Mutating a minibinder against Sen2-1

The target is the tRNA-splicing endonuclease subunit Sen2-1 from flowering plants (Mesangiospermae).

Target sequence: MAPRWKWKGAEAKALAEPVSKTVSELRSSLTQTEALGFLSSCNVLLSVESEEAELLDRCCFGRLVVGAEKDKRWIQLSFEEAFFLFYKLKCIKICLHGRSLENEVDLWRSMSSFKQDFAILYKAYSHLRSKNWIVRSGLQYGVDFVVYRHHPSLVHSEYAVLVQSIGGNDRLKVWSDIHCSVRLTGSVAKSLLVLYVNRKVNTEKMNLPLCLEDYTVEEQTIRRWSPELSREDETRT

Starting binder sequence: NATIELKDFRFDEDDPDFTATIYVVVRTPNKTFRVYIFISRDLKTVQFIIFDEDDDDPPILIEVPFNAEAVQRVFDVLKNS

Structure prediction before any mutation:
Amino acid sequence: MAPRWKWKGAEAKALAEPVSKTVSELRSSLTQTEALGFLSSCNVLLSVESEEAELLDRCCFGRLVVGAEKDKRWIQLSFEEAFFLFYKLKCIKICLHGRSLENEVDLWRSMSSFKQDFAILYKAYSHLRSKNWIVRSGLQYGVDFVVYRHHPSLVHSEYAVLVQSIGGNDRLKVWSDIHCSVRLTGSVAKSLLVLYVNRKVNTEKMNLPLCLEDYTVEEQTIRRWSPELSREDETRT
Amino acid sequence: NATIELKDFRFDEDDPDFTATIYVVVRTPNKTFRVYIFISRDLKTVQFIIFDEDDDDPPILIEVPFNAEAVQRVFDVLKNS
């Protein structure tokens, strides 16, 4: 008897505020306060007030650094988070060596020089955020990201995310790789989402954010089949 | 040094979710896989349900977009086993 998988992308009837609305509030607040980040070789430290720190936490951008001082909050951003806020949302400024980086090309070049594979990781990060996922580091699960439909205080993460490229790092080359990944993610009740970030044309734009237009993102999901997933949902969840 | 043997292929005109169902057996020197392939009615996705005959665990479901490169990647993973 051939098994049938009937995808029931049943969404819980969550009454939680949409992530996109909270991001819009964050963008406006960071712009109005002229939030400033300080680039280092491994991250960006963003200096904000308590209101902006709370909005960043609600959108899950960055992590609070060393206790909660009431006068000033320091938020540690990954390069992907910082470049998204700077380039996509245009709501922060970033400073290097005491100078504000107004030029996105210079920031892109600096981050690319500090972080191997920054281009594909940022493209994947931006892709997930454009689909209104909350995105956190997947390091503790041995993956690149974990994603949530709502704030992690309200929901468990839905996917562990691996970012792959053709001819690059390949963590899912043979069947045993798939099998091991499914056992690991299944033990924490997550599905695996693989993002294949591929270039359509090999160009010389690697050092410009415009090279992002040459990349496409392809999604693949992997999970263990179960009998509960083969039945019709009793509700539209 | 892998073979793919087509066992069954049908169009599912009345199924609300899938337009086609394909059953293949993939054999390598080390493993045999029974692979059921379901093409979504909207032609956007392909689902693979993969049984590893040496494994007592439930089968693995892989879903990819409906394009040749994505489908081939799944088969390449099996062939390299």
């Amino acid at each position: 008897m051939a098994p049938r998988w009937k995808w029931k992308g049943a969404e819980a009837k969550a009454l939680a505020e949409p992530v996109s609305k909270t991001v819009s509030e964050l963008r406006s607040s960071l712009t109005q306060t002229e939030a400033l980040g300080f680039l280092s070789s491994c991250n960006v430290l963003l200096s904000v007030e308590s209101e902006e720190a709370e909005l960043l936490d609600r959108c899950c951008f960055g992590r609070l650094v060393v206790g909660a001082e009431k006068d000033k909050r320091w938020i540690q951003l990954s390069f992907e988070e910082a470049f998204f806020l700077f380039y996509k949302l245009k709501c922060i400024k970033i400073c290097l060596h005491g100078r504000s980086l107004e030029n996105e090309v210079d920031l892109w070049r600096s981050m690319s020089s500090f972080k191997q594979d920054f281009a594909i990781l940022y493209k994947a990060y931006s892709h997930l955020r454009s689909k209104n996922w909350i995105v956190r580091s997947g390091l503790q699960y041995g993956v690149d990201f974990v994603v949530y439909r709502h704030h992690p205080s309200l929901v468990h993460s839905e996917y562990a995310v691996l970012v792959q490229s053709i001819g690059g790092n390949d963590r899912l080359k043979v069947w045993s790789d798939i099998h091991c990944s499914v056992r690991l993610t299944g033990s924490v009740a997550k599905s695996l989402l693989v993002l294949y970030v591929n270039r359509k044309v090999n160009t010389e734009k690697m050092n410009l954010p415009l090279c992002l237009e040459d990349y496409t993102v392809e999604e693949q999901t992997i999970r263990r089949w179960s009998p509960e997933l083969s039945r019709e949902d009793e509700t539209r969840t | 040094n892998a073979t793919i043997e087509l066992k069954d292929f049908r169009f599912d005109e009345d199924d609300p979710d899938f337009t086609a169902t394909i059953y293949v057996v993939v054999r390598t020197p080390n493993k045999t896989f029974r692979v059921y392939i379901f093409i979504s009615r909207d032609l956007k996705t392909v689902q693979f349900i993969i049984f590893d005959e040496d494994d007592d665990d439930p089968p693995i479901l892989i879903e990819v977009p409906f394009n040749a490169e994505a489908v081939q990647r799944v088969f390449d993973v099996l062939k390299n086993s």

All structures and binding outcomes here are computer predictions, not measurements.

The first mutant, Ile50Trp + Leu78Phe, underperforms in silico against the starting design, which remains the reference. Ile50, on the binder's fourth strand, and Leu78, on its helix, both rest against the target's Trp175. The new tryptophan still reaches that ring, but the phenylalanine makes no lasting contact, and binder Pro65 leaves target Glu218. Two larger aromatics may fit poorly around Trp175, though their effects cannot be separated.

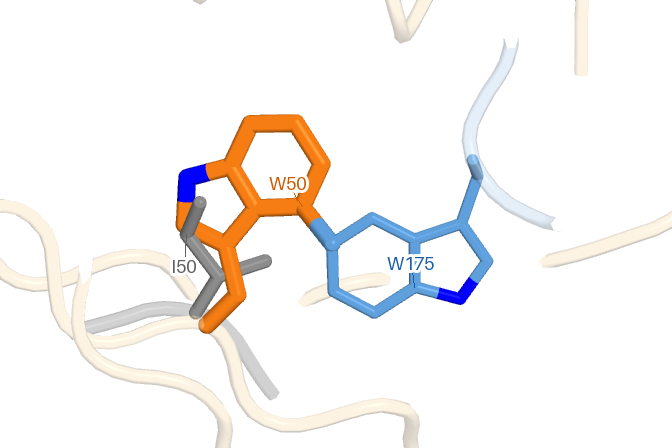
Ile50Trp beside target Trp175, with the old side chain in gray, the new one in orange and the target in blue. In every panel, a dashed line is a polar contact in that particular model; the text counts only contacts that most of the models share.

Phe18Thr + Val64Gln leaves predicted affinity about the same, and neither mutation is kept. Binder loop position 18 goes from no regular contact to grazing target Arg63, while position 64, on the fifth strand, loses its contact with target Gln220. The binder also docks differently, so the tie says little about either residue in the original arrangement.

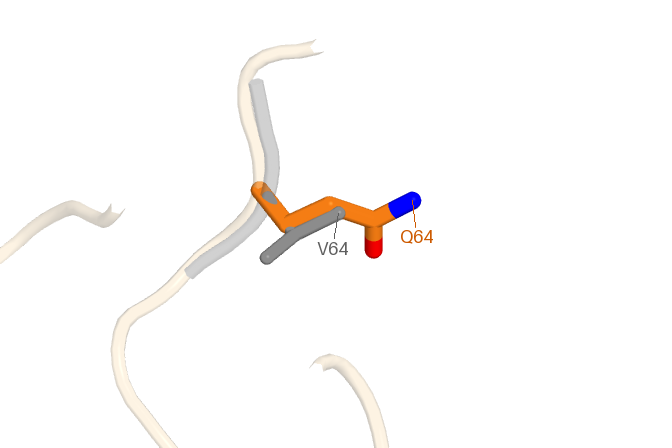
Val64Gln, with the old binder overlaid on the new pose and no target residue near enough to draw.

Ile60Phe + Leu61Glu outperforms the reference in silico and takes its place. On the fifth strand, Ile60 lies against target Trp175, Ile178, Val182 and Arg224. Phenylalanine keeps these neighbors and adds target His179, suggesting that a broad ring covers this largely nonpolar patch better. Glu61 preserves leucine's backbone hydrogen bond to target Arg223, adds contact with target Trp225 and brings a negative charge near the arginine. Binder Asp55 also trades a hydrogen bond to target His179 for a salt bridge to Arg224. Either mutation could be behind the gain.

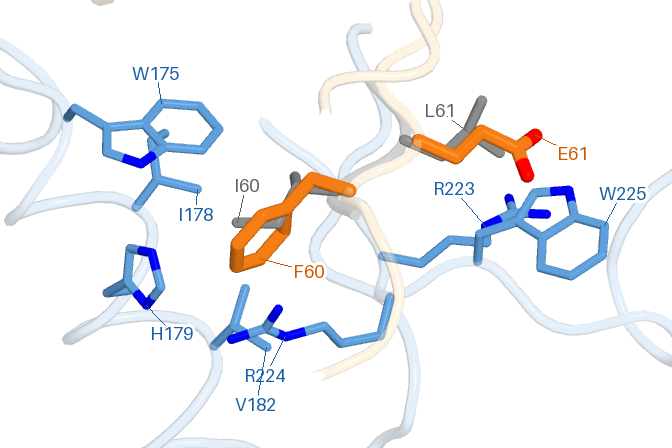
Ile60Phe + Leu61Glu among target Trp175, Ile178, His179, Val182, Arg223, Arg224 and Trp225.

With Leu78Gln, predicted affinity is far lower, and the mutation is dropped. The helix leucine leans on target Trp175, whereas glutamine finds no stable partner on the target and the binder shifts to another pose. A polar amide is probably a poor substitute for the nonpolar surface that leucine offers the ring.

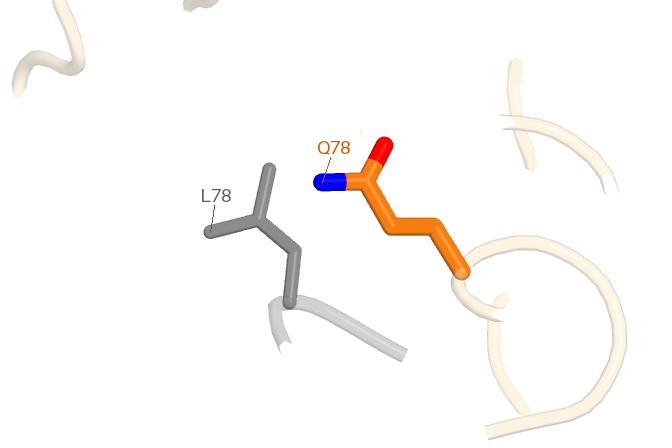
Leu78Gln, with the old binder superimposed on the new pose and no target residue within drawing range.

Pro59Val + Glu61Asp underperforms by a wide margin in silico, so the reference stands. Loop residue Pro59 and strand residue Glu61 normally pair their backbones with target Trp225 and Arg223, respectively. The mutant cannot be placed reliably on the target, leaving its contacts unknown. Proline restrains the backbone, and aspartate is shorter and less suited to strands than glutamate, so either change might unsettle this pairing.

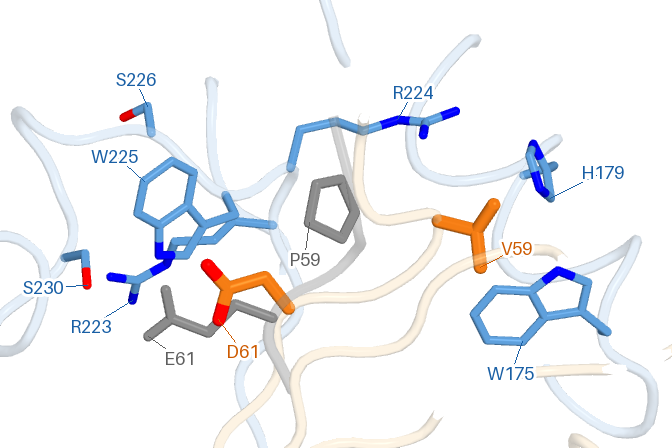
Pro59Val + Glu61Asp overlaid on the earlier pose, near target Arg223, Arg224, Trp225 and Ser226.

Predicted affinity is higher for Gln47Arg, which becomes the reference. Neither the glutamine nor the arginine at this fourth-strand position holds a consistent contact with the target in this comparison, so the contacts do not explain the gain.

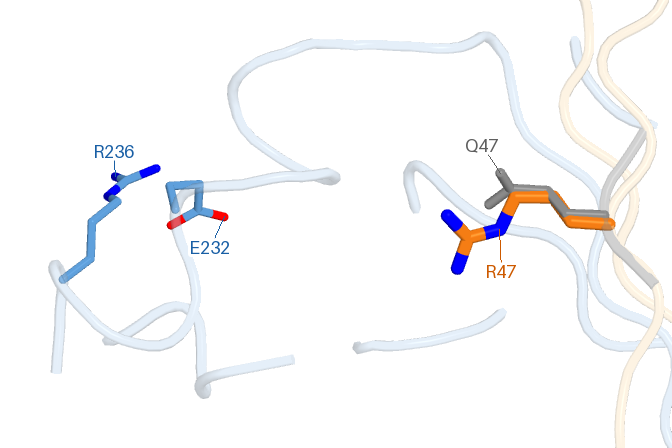
Gln47Arg with target Glu232 and Arg236.

Val64Trp strongly underperforms the new reference in silico and is discarded. Valine on the fifth strand touches target Gln220, and tryptophan touches both Gln220 and Tyr196. Farther away, binder Asp52 loses its hydrogen bond to target His179, which bonds to binder Asp55 instead. The bulky ring may nudge the rest of the interface out of position, a reminder that extra contact need not mean a better fit.

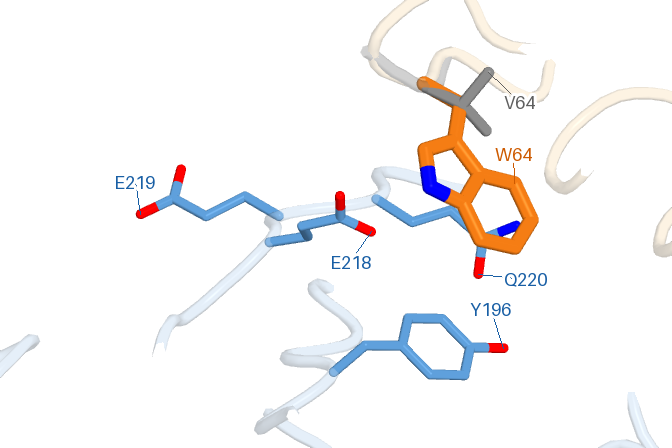
Val64Trp beside target Tyr196, Glu218, Glu219 and Gln220.

For Lys31Leu + Phe60Asp, predicted affinity is much lower, and the reference is unchanged. Lys31, on the third strand, only skims target Trp175, while Phe60 covers the patch around target Trp175, Ile178 and Val182. No dependable docking emerges for the mutant. Replacing that ring with a small charged group, which is costly to remove from water, is the likelier cause, although the pair does not isolate it.

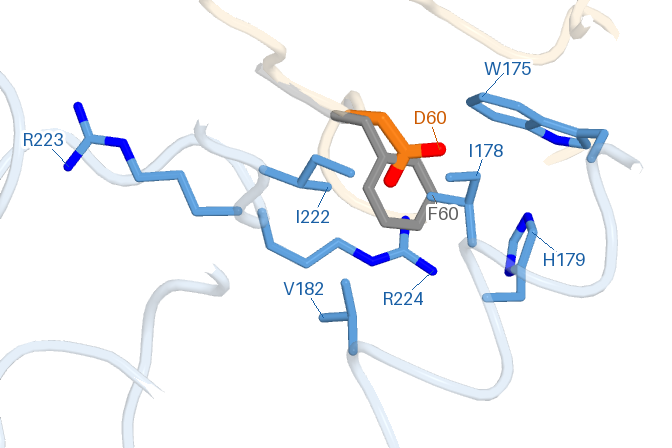
Phe60Asp superimposed on the earlier pose, facing target Trp175, Ile178, His179, Val182 and Arg224.

Val77Gly falls far below the reference in predicted affinity and is set aside. This helix valine nestles against target Val174 and Trp175 and forms a backbone hydrogen bond with the latter. Glycine loses the bond and only brushes target Lys173, Val174 and Trp175, while binder Phe60 loses touch with target Ile178. Removing the side chain probably leaves a gap, and glycine's flexibility may also loosen the helix.

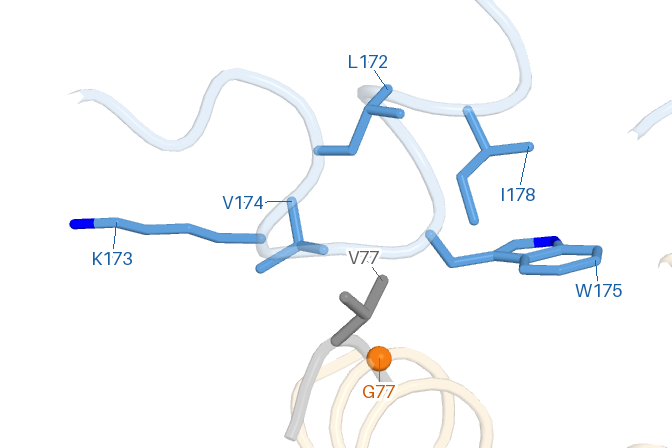
Val77Gly next to target Leu172, Lys173, Val174, Trp175 and Ile178.

Lys31Tyr + Phe38Tyr performs on a par with the reference in silico and is not carried forward. Both positions are on the third strand. Tyr31 sits more fully against target Trp175 than lysine does, and position 38 engages the target in neither form. Binder Ser81 gains a hydrogen bond to the Trp175 backbone, but binder Asp52 loses its bonds to target Trp175 and His179, so gains and losses may cancel.

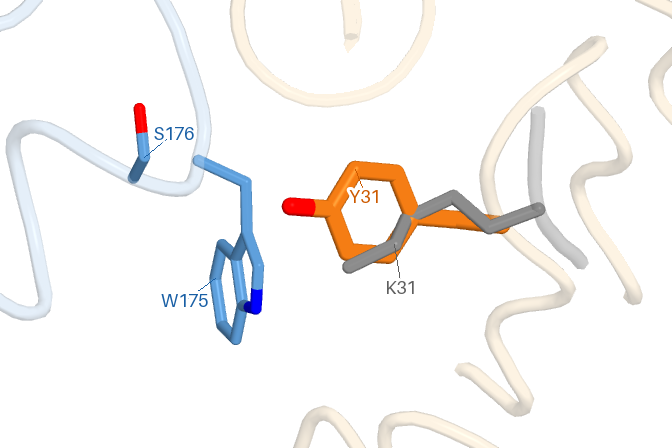
Lys31Tyr beside target Trp175 and Ser176.

Asp17Arg + Asp57Gly outperforms in silico, making it the new reference. Both mutations are in binder loops. Asp17 has no regular partner on the target, whereas the long, positive Arg17 forms a salt bridge with target Glu234. Gly57 gives up aspartate's salt bridge to target Arg224 and keeps only a glancing contact. The new charge pair may outweigh the lost one, or glycine may help by relaxing its loop.

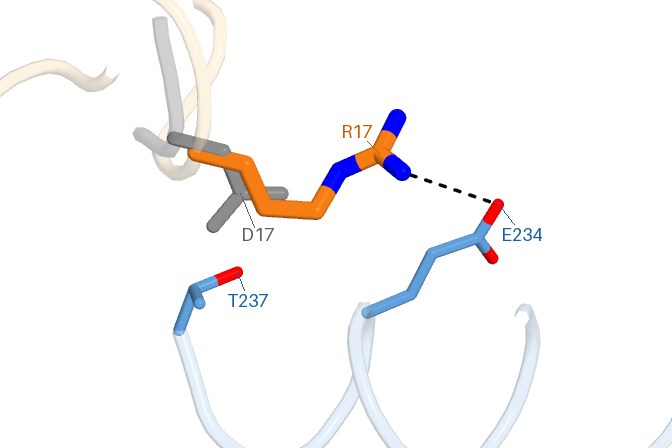
Asp17Arg with target Glu234 and Thr237.

Predicted affinity is lower with Gly57Glu + Val71Ile, so both are dropped. In the loop, Glu57 lies along target Arg224 without restoring the salt bridge that aspartate made. Helix position 71 has no persistent target contact before or after. The cost could come from lost loop flexibility or from extra bulk within the binder, and the contacts do not settle which.

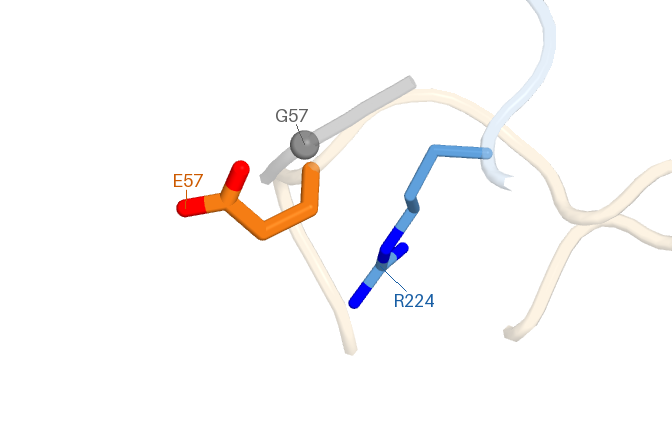
Gly57Glu beside target Arg224.

Asp56Pro + Glu69Arg roughly matches the reference in silico and is not adopted. Loop position 56 holds no contact with the target either way. On the helix, reversing the charge of the unengaged Glu69 creates a salt bridge to target Glu218. Binder Arg73 gains a hydrogen bond to target Gln220, while binder Asp52 loses one to target His179. Here a new salt bridge comes with no net predicted benefit.

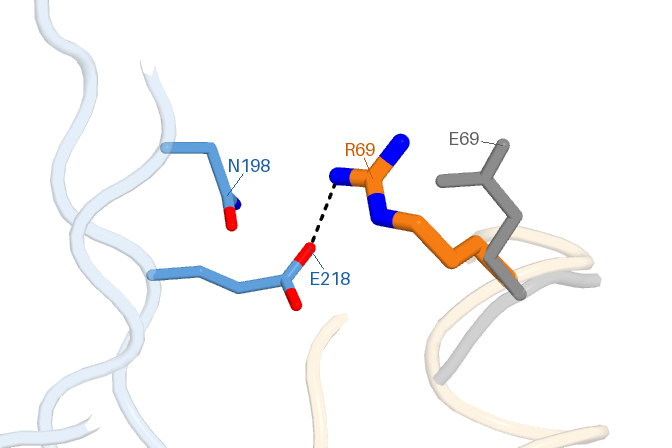
Glu69Arg near target Asn198 and Glu218.

Lys31Tyr + Val64Ala makes little difference to predicted affinity, and the reference stays. On the third strand, Tyr31 again turns a faint contact with target Trp175 into a fuller one. On the fifth, alanine trades valine's firmer contact with target Gln220 for a light touch on Glu219 and Gln220. The salt bridge from binder Arg17 to target Glu234 also disappears. Position 64 seems to tolerate a small side chain better than a very large one, though Tyr31 could be compensating.

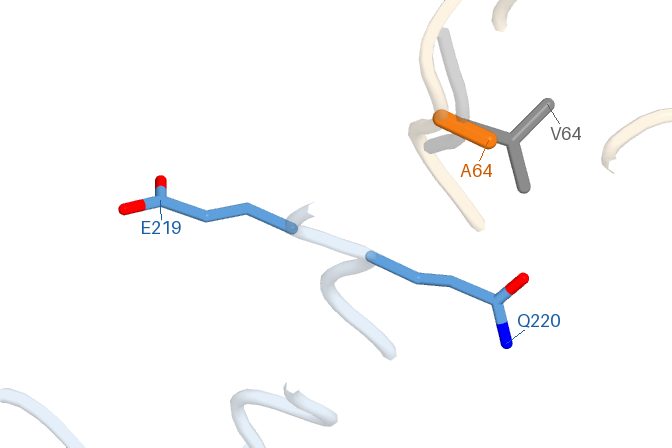
Val64Ala beside target Glu219 and Gln220.

Phe60Ile + Val77Ile underperforms heavily in silico and is rejected. On the fifth strand, Ile60 retains most of phenylalanine's neighbors but loses target Arg224. On the helix, Ile77 still meets target Val174, Trp175 and Ile178, yet lacks valine's backbone hydrogen bond to Trp175. The result fits a preference for a ring at position 60, a tight space at position 77, or both.

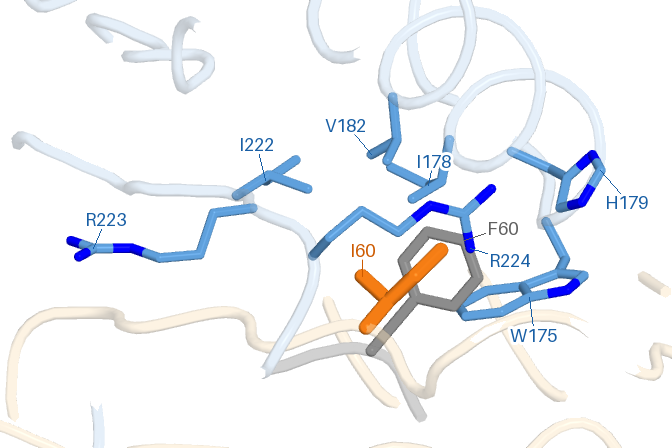
Phe60Ile among target Trp175, Ile178, His179, Val182 and Arg224.

The best design overall carries Asp17Arg + Gln47Arg + Asp57Gly + Ile60Phe + Leu61Glu. Its predicted affinity is far higher than that of the starting binder, and its interface is modelled with confidence.

Final binder sequence: NATIELKDFRFDEDDPRFTATIYVVVRTPNKTFRVYIFISRDLKTVRFIIFDEDDDGPPFEIEVPFNAEAVQRVFDVLKNS

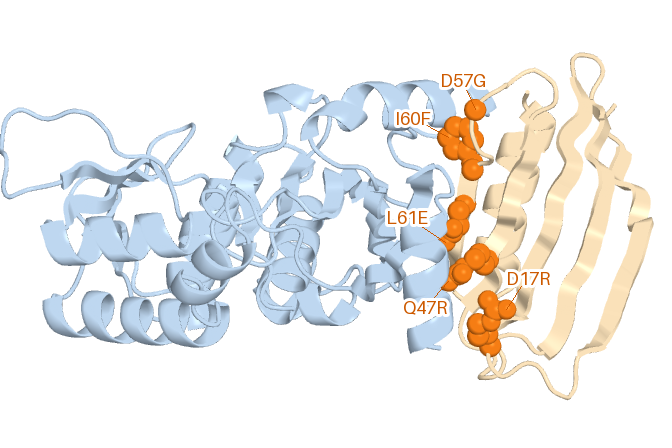
The final complex, with the target in pale blue, the binder in pale orange and side chains that differ from the start as orange spheres.

Against this target, the predictions favor a binder that surrounds Trp175 and its neighboring patch with well-fitted nonpolar side chains. Binder Phe33, Ile50, Phe60, Val77 and Leu78 do this job, with Asp52 adding hydrogen bonds to target Trp175 and His179. The best combination tried has an aromatic ring at 60, valine at 77 and leucine at 78. A second anchor is backbone pairing, in which binder Pro59, Glu61 and Glu63 bond to target Trp225, Arg223 and Thr221, so this stretch probably needs residues that preserve its shape.

Around these anchors, the favored design offers complementary charges. In the final model, binder Arg17, Arg47 and Arg73 form salt bridges with target Glu234, Asp233 and Glu218, and binder Asp55 and Glu61 pair with target Arg224 and Arg223, although adding a bridge does not guarantee a gain. The predictions most clearly disfavor glutamine at binder position 78, glycine at 77 and tryptophan at 64. With less certainty, because the mutations come in pairs, they also argue against a negative charge at 60, extra bulk at 50, 77 or 78, and replacing Pro59 and Glu61 with valine and aspartate.